Nanobody variants against a bacterial PD-(D/E)XK endonuclease

How does a binder cover greasy side chains when charged groups and backbone amides lie right beside them? Burying hydrocarbon is favorable, but a polar group stripped of water needs a new partner. That was the problem posed by this site on a bacterial group I intron-associated PD-(D/E)XK endonuclease.

The target sequence: MDWQTVELLGYTHYSSQGFTILTALVRNDGYDFVAEKDGDFIRVNVKCAGLKDKTNPDSWCISEASGSKVCASRNGRAKKSKVDVYLTYLPQHGRFLELPGDFFDGSVSKSKRIPKHFLK

The starting nanobody: QVQLQESGGGLVQPGGSLRLSCAASGFTFRLYAMSWVRQAPGEGREWVSSINSLSGIAYYADSVKGRFTIARDNVKNTLYLLMDSLKSDDTAVYYCARVSFTDDSVYDSWGQGTQVTVSS

This is the structural model for those sequences.
Amino acid sequence: MDWQTVELLGYTHYSSQGFTILTALVRNDGYDFVAEKDGDFIRVNVKCAGLKDKTNPDSWCISEASGSKVCASRNGRAKKSKVDVYLTYLPQHGRFLELPGDFFDGSVSKSKRIPKHFLK
Amino acid sequence: QVQLQESGGGLVQPGGSLRLSCAASGFTFRLYAMSWVRQAPGEGREWVSSINSLSGIAYYADSVKGRFTIARDNVKNTLYLLMDSLKSDDTAVYYCARVSFTDDSVYDSWGQGTQVTVSS
Repeated sequence: MDWQTVELLGYTHYSSQGFTILTALVRNDGYDFVAEKDGDFIRVNVKCAGLKDKTNPDSWCISEASGSKVCASRNGRAKKSKVDVYLTYLPQHGRFLELPGDFFDGSVSKSKRIPKHFLK
Repeated sequence: QVQLQESGGGLVQPGGSLRLSCAASGFTFRLYAMSWVRQAPGEGREWVSSINSLSGIAYYADSVKGRFTIARDNVKNTLYLLMDSLKSDDTAVYYCARVSFTDDSVYDSWGQGTQVTVSS
């Protein structure tokens, strides 16, 4: 499933539950859209889970949008936009998992395994 | 500091109902999946139900499907478990738990528990 399709499914995931979907006319790095409900604004980054090791069914991972999504804040210095939720599509299940924006905190790798209790 | 505080337990007759509550503080409640886990005397901890953070999609152990309902109020930062058609087998301490997004454990924070006793 391509990236654009997963993002559109992400819009539907929240809009079907009464959220308003807000997108920037000029995209910044870090998040893909904002979901708004009752005055609460959630910065959403859409991910698709992938197998790090195709021979290991427990190796489903997502990658942080490292470096390539960083906005410059001063004369060439990059500034990463804060993400509230990594909305993660699970291809085997055809559904989304909502991972918190601090999911990558404390990780030494740009890719982090989805805990097994979410893959069933 | 993460704090979870359960309430609403008590003594009830078979076939009765109870509503458990869990007040959450010290973290952004709406961004975390939450679970109810119970422990009967002399037994290990048993998963009862889970609920996604924003979407509110609920999951249930087979032993409670159709009888228990998990819900959350992201404005009041409160998790609920509505228990109907209670049986003696449901007698346990019920814990509110925050689902971990690391491989170290399934849950990274626990409440103190509330006792539910079903007896005639």

Every structure and every effect on binding here was a computer prediction, with nothing measured. Residues are numbered sequentially along each chain, without an antibody scheme.

At the outset, the binder's CDR1 loop lay against target D40, I42 and P100, CDR2 met the target strand at E98, and CDR3 reached target H117 and F118. Each round altered the running best, beginning with this design.

1. The D103G variant was predicted to leave the binder about as able to bind the target. Removing this CDR3 carboxylate cost a salt bridge to target R113, and the pose shifted, so the bridge was apparently dispensable. The starting design remained the running best.

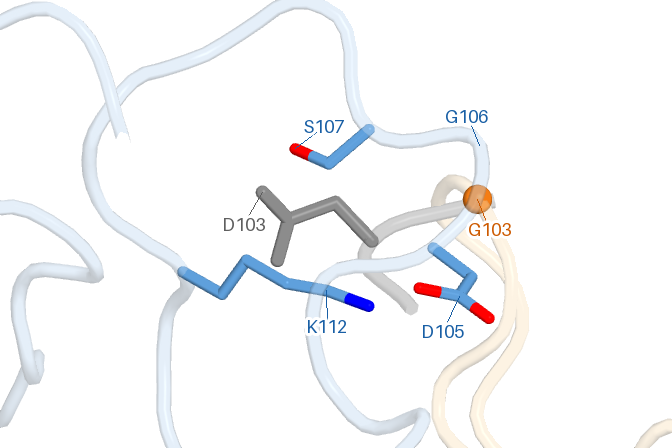
D103G near target D105, S107 and K112, with the old binder laid onto the new pose, the old side chain gray, the new one orange and target residues blue. Dashes in these pictures mark polar contacts in a single prediction; some don't hold up in repeat predictions, and the text doesn't count them.

2. With N52M swapped in, we ended up with a far stronger predicted binder. In CDR2, asparagine had only grazed target F96 and E98, whereas methionine settled against target L97 and F118. Its flexible, nonpolar chain probably helped by covering that hydrophobic pair. The change was carried forward.

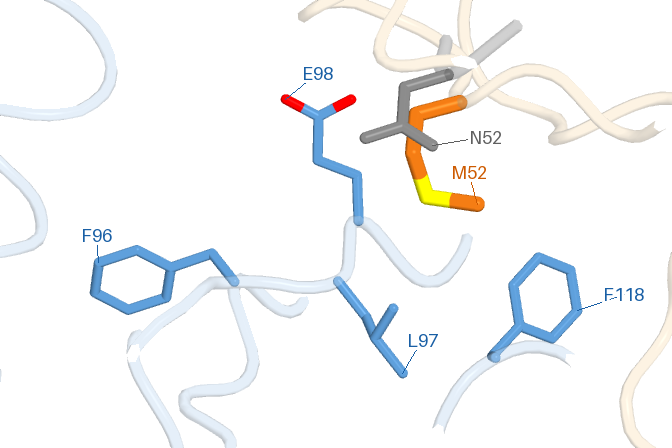
N52M beside target F96, L97, E98 and F118.

3. With R30Y/D103R/Y107V in place, the binder was predicted to fall far short of the running best. In CDR1, R30 had formed a salt bridge with target D40, while the two CDR3 residues had hardly met the target. No reliable pose emerged. The missing charge pair was a plausible cause, but the three changes could not be separated.

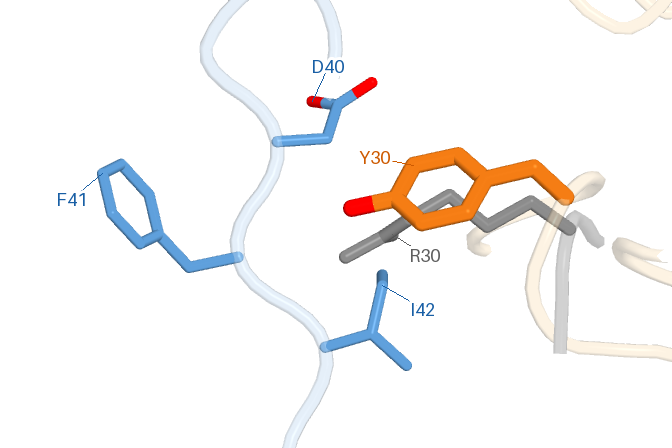
R30Y with target D40, F41 and I42.

4. The A33I/M52N/V106E variant was expected to bind the target better. In CDR1, isoleucine reached target L97, E98 and L99, where alanine had made no lasting contact. The restored N52 gave up target F118 but now hydrogen-bonded to the backbone of target F96 and E98. In CDR3, E106 kept valine's contact with target P115 and replaced packing against H117 with a hydrogen bond. The three shared the credit, and this became the running best.

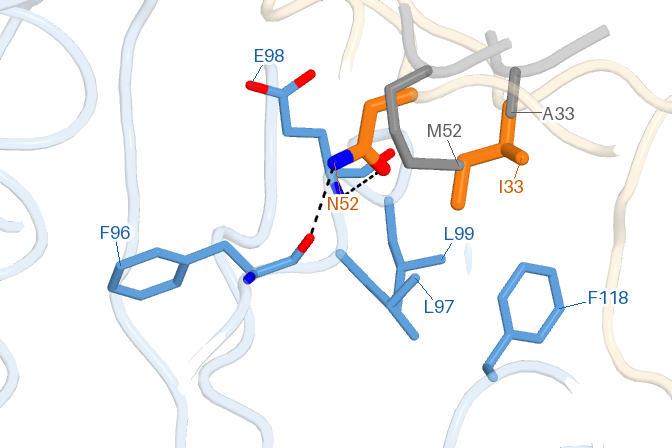
M52N and A33I along target F96 to L99, with F118.

5. Swapping in D103F gave a weaker binder in the prediction. Aspartate had merely brushed target V108 and S109, and phenylalanine found no steady partner. These contacts did not explain the loss.

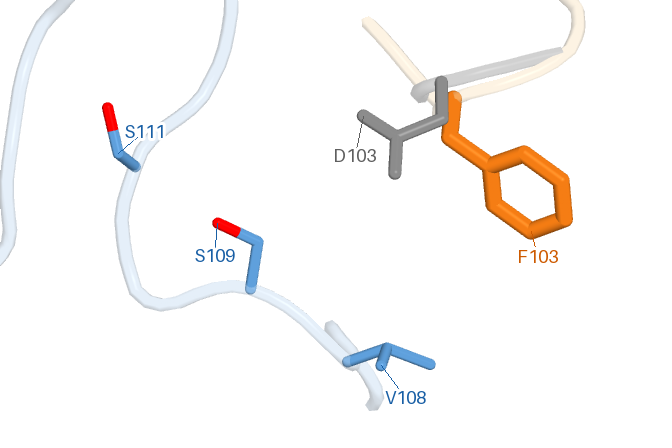
D103F with target V108, S109 and S111.

6. With E106T, the modelled binder underperformed the running best by a wide margin. Threonine still rested on target P115, but the hydrogen bond to target H117 disappeared. Glutamate's reach, and perhaps its charge, seemed to suit that histidine.

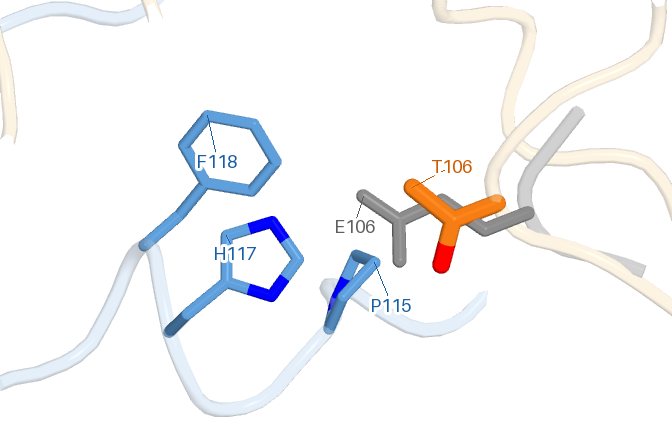
E106T beside target P115, H117 and F118.

7. The I33Y variant was computed to be less able to bind. Tyrosine traded target L99 for F118 and hydrogen-bonded to the backbone of target E98. However, the pose shifted, and binder N52 lost its bond to the backbone of target F96. The ring may have been too bulky for the space isoleucine filled.

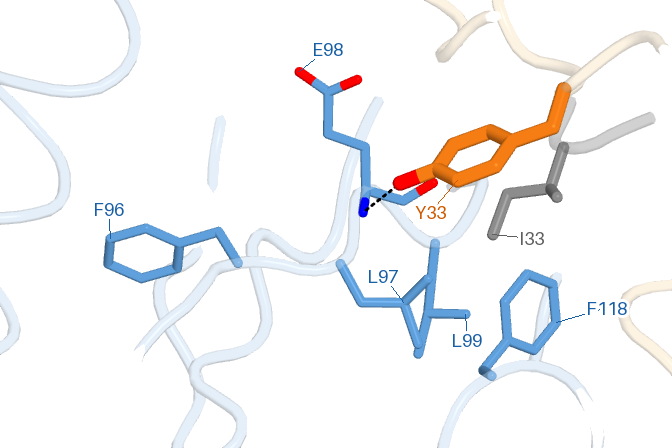
I33Y with target L97, E98, L99 and F118.

8. Introducing Y32M left a much weaker predicted binder. Both side chains at this CDR1 position lay against target P100, but only tyrosine hydrogen-bonded to target D102. Methionine has no hydroxyl to offer a carboxylate, which likely mattered, although binder F101 also changed packing partners.

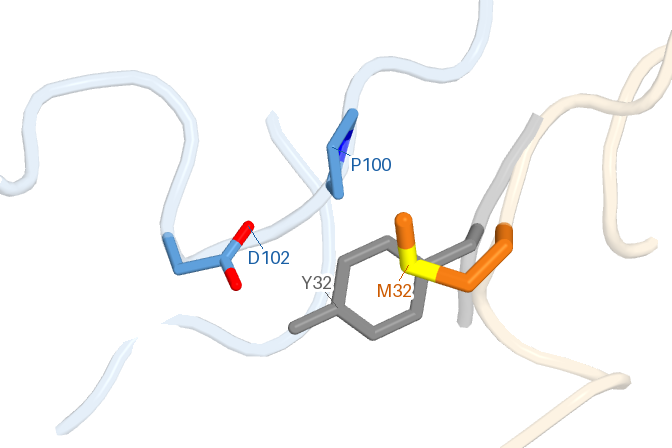
Y32M beside target P100 and D102.

9. Carrying N52M/L54I/D103G, the binder was predicted to trail the running best. M52 regained target F118 but surrendered asparagine's two bonds to the target backbone. In CDR2, I54 added target F19 and E98 to leucine's packing partners, and G103 made no steady contact. Methionine had helped earlier, when asparagine lacked those bonds, so its value may have depended on context, though this round did not isolate it.

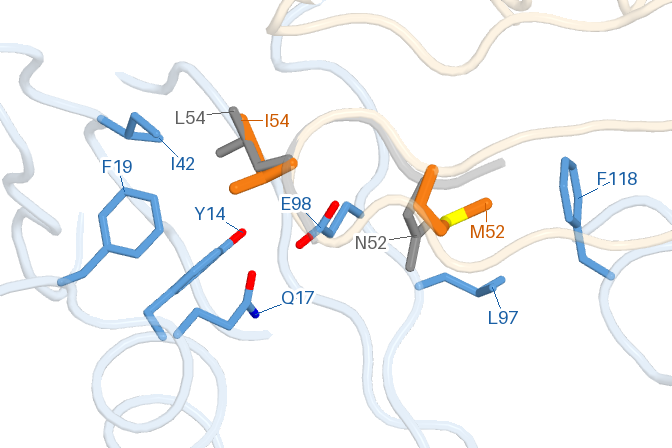
L54I and N52M among target Y14, F19, I42, L97, E98 and F118.

10. The N52W/I57D/Y59I variant, altered only in CDR2, was expected to bind less well. W52 spread onto target R95 and F118 but lost the bond to the backbone of E98. Position 57 went from marginal contact to none that lasted. I59 touched target H117 and F118, giving up tyrosine's packing on R95 and L97 and its bond to the F96 backbone. Together, the changes probably loosened the hold on that strand.

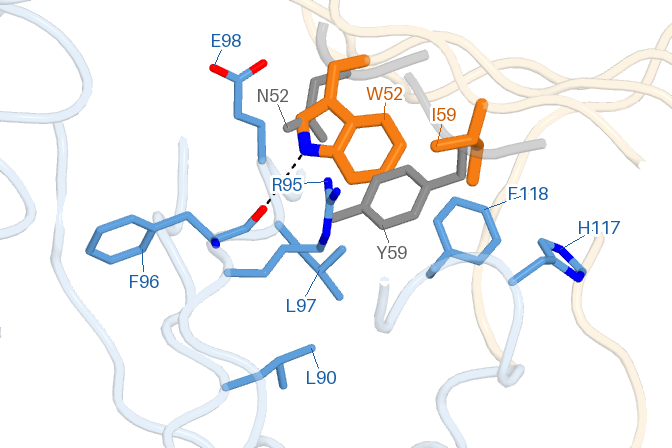
N52W and Y59I with target R95 to E98, H117 and F118.

11. With S53N swapped in, the binder came out far weaker in the prediction. This CDR2 serine had bonded to target E98 through both its backbone and its hydroxyl. Asparagine bonded to that residue's backbone instead, the pose moved, and binder Y32 lost target P100 and D102. A small hydroxyl seemed to fit where a longer amide did not.

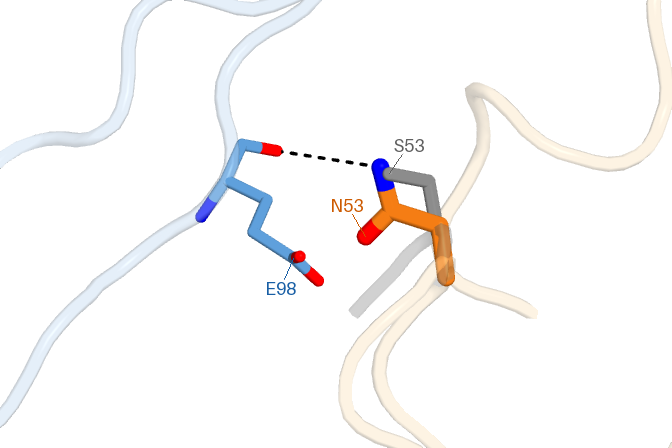
S53N beside target E98.

12. With L31W/I57E/F101W in place, the modelled binder underperformed the running best. In CDR1, W31 extended from target D84 to I42 and V85, and E57 settled against target R95. In CDR3, W101 kept phenylalanine's largely hydrophobic partners, added target L99 and I114, and bonded through its backbone to target K112. These broader contacts did not account for the decline, and no single change could be blamed.

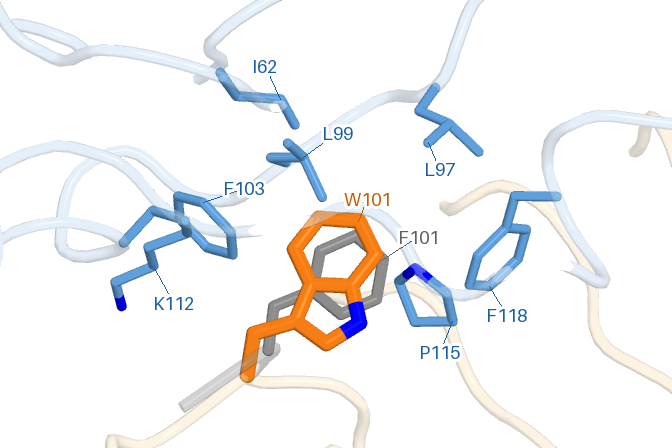
F101W among target I62, L97, L99, F103, K112, P115 and F118.

13. The N52Y variant was predicted to leave the binder far less able to bind. Tyrosine reached target H13 and kept a bond to the backbone of target F96, but lost the one to E98. The pose shifted, and binder Y32 again parted from target P100 and D102. Making room for the ring apparently disturbed the neighboring loop.

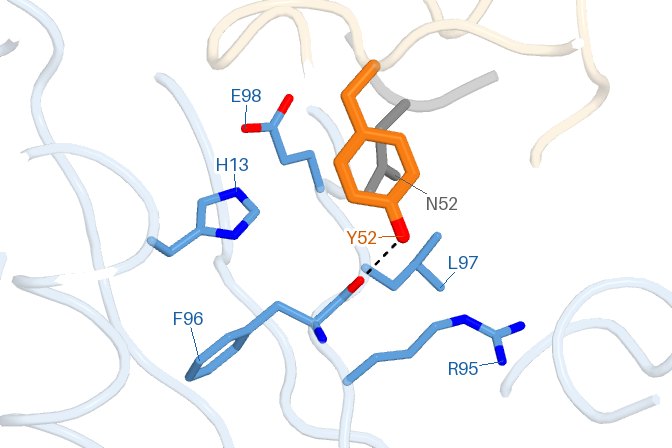
N52Y with target H13 and R95 to E98.

14. Swapping in R30N produced a much weaker computed binder. Arginine had paired with target D40, a salt bridge that short, neutral asparagine cannot make. No dependable pose was available to inspect, but this single change supported the suspicion from round 3 that the charge pair mattered.

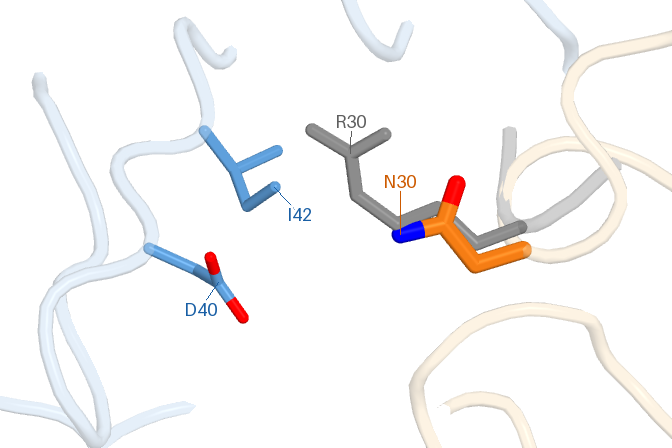
R30N with target D40 and I42.

15. With Y59W in place, the binder was predicted to outperform the running best. Tryptophan kept tyrosine's packing against target R95, L97 and F118, while its hydrogen bond went to the backbone of target F118 instead of F96. The broader indole may have covered this patch better while placing its NH near a carbonyl. Binder S53 also gained a bond to the backbone of target E98. This became the running best.

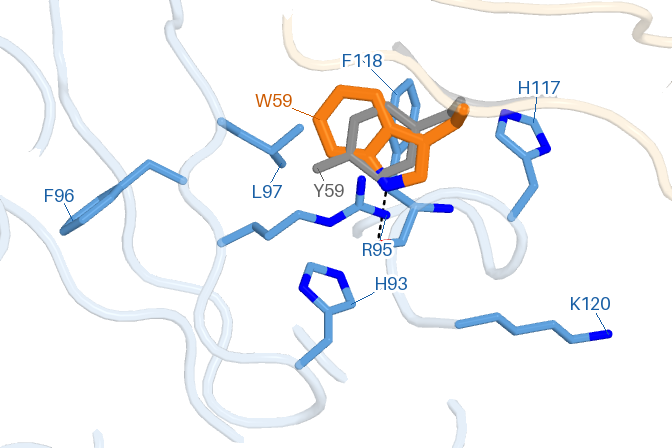
Y59W among target R95, F96, L97 and F118.

16. The D103E variant was expected to bind about as well as the running best. Neither acid held a steady contact with the target, so the extra methylene presumably had little to influence. Aspartate stayed.

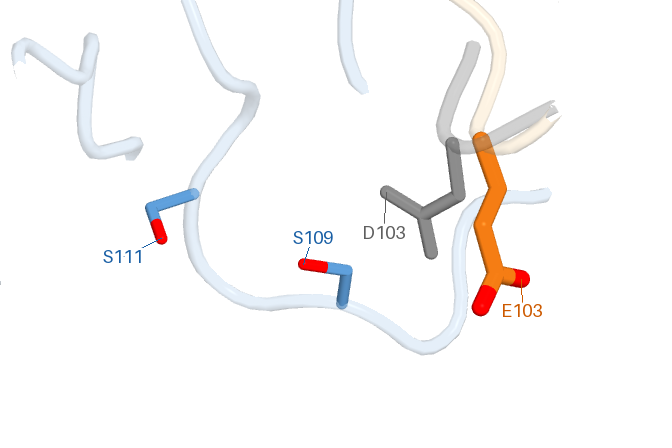
D103E with target S109 and S111.

17. With W59S swapped in, we ended up with a far weaker predicted binder. Serine kept none of tryptophan's contacts, the pose shifted, and binder I33 lost target L97 and E98. A small polar side chain probably could not replace the ring's cover over target L97 and F118.

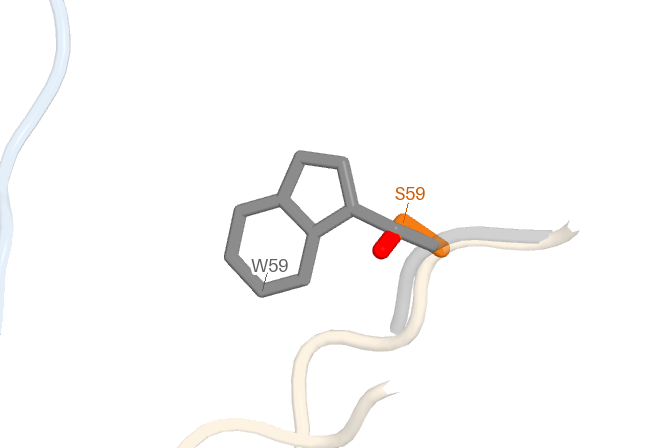
W59S, with the old binder laid onto the new pose.

The best design overall came from round 15. It differed from the start by A33I/Y59W/V106E, had a confidently modelled interface, and was predicted to bind far better.

Its sequence: QVQLQESGGGLVQPGGSLRLSCAASGFTFRLYIMSWVRQAPGEGREWVSSINSLSGIAWYADSVKGRFTIARDNVKNTLYLLMDSLKSDDTAVYYCARVSFTDDSEYDSWGQGTQVTVSS

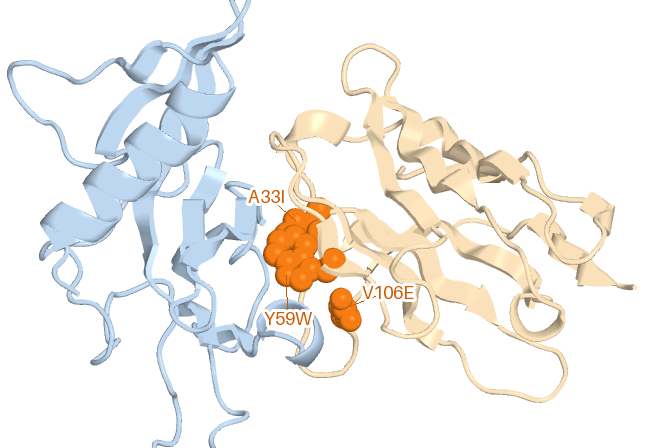
The final complex, with the target pale blue, the binder pale orange and side chains that differ from the start as orange spheres.

So what did this target want from a binder? The predictions favored hydrophobic cover over target L97, L99 and F118, supplied by a branched aliphatic residue at binder position 33, tryptophan at 59 and phenylalanine at 101, although that last position was never varied alone. Along the target strand at F96 and E98, they favored compact hydrogen-bonding residues, binder N52 and S53, in the final setting. Around this center, they favored matched polar partners: binder R30 for target D40, binder Y32 for target D102, and binder E106 for target H117.

The predictions argued against removing those polar partners, shrinking binder position 59, lengthening 53, or putting tyrosine at 33 or 52. Binder position 103 accepted glycine or either acid, but fared worse with phenylalanine. Larger side chains often touched more of the target without improving predicted binding, and the favored design combined its packing with intact hydrogen bonds to the strand.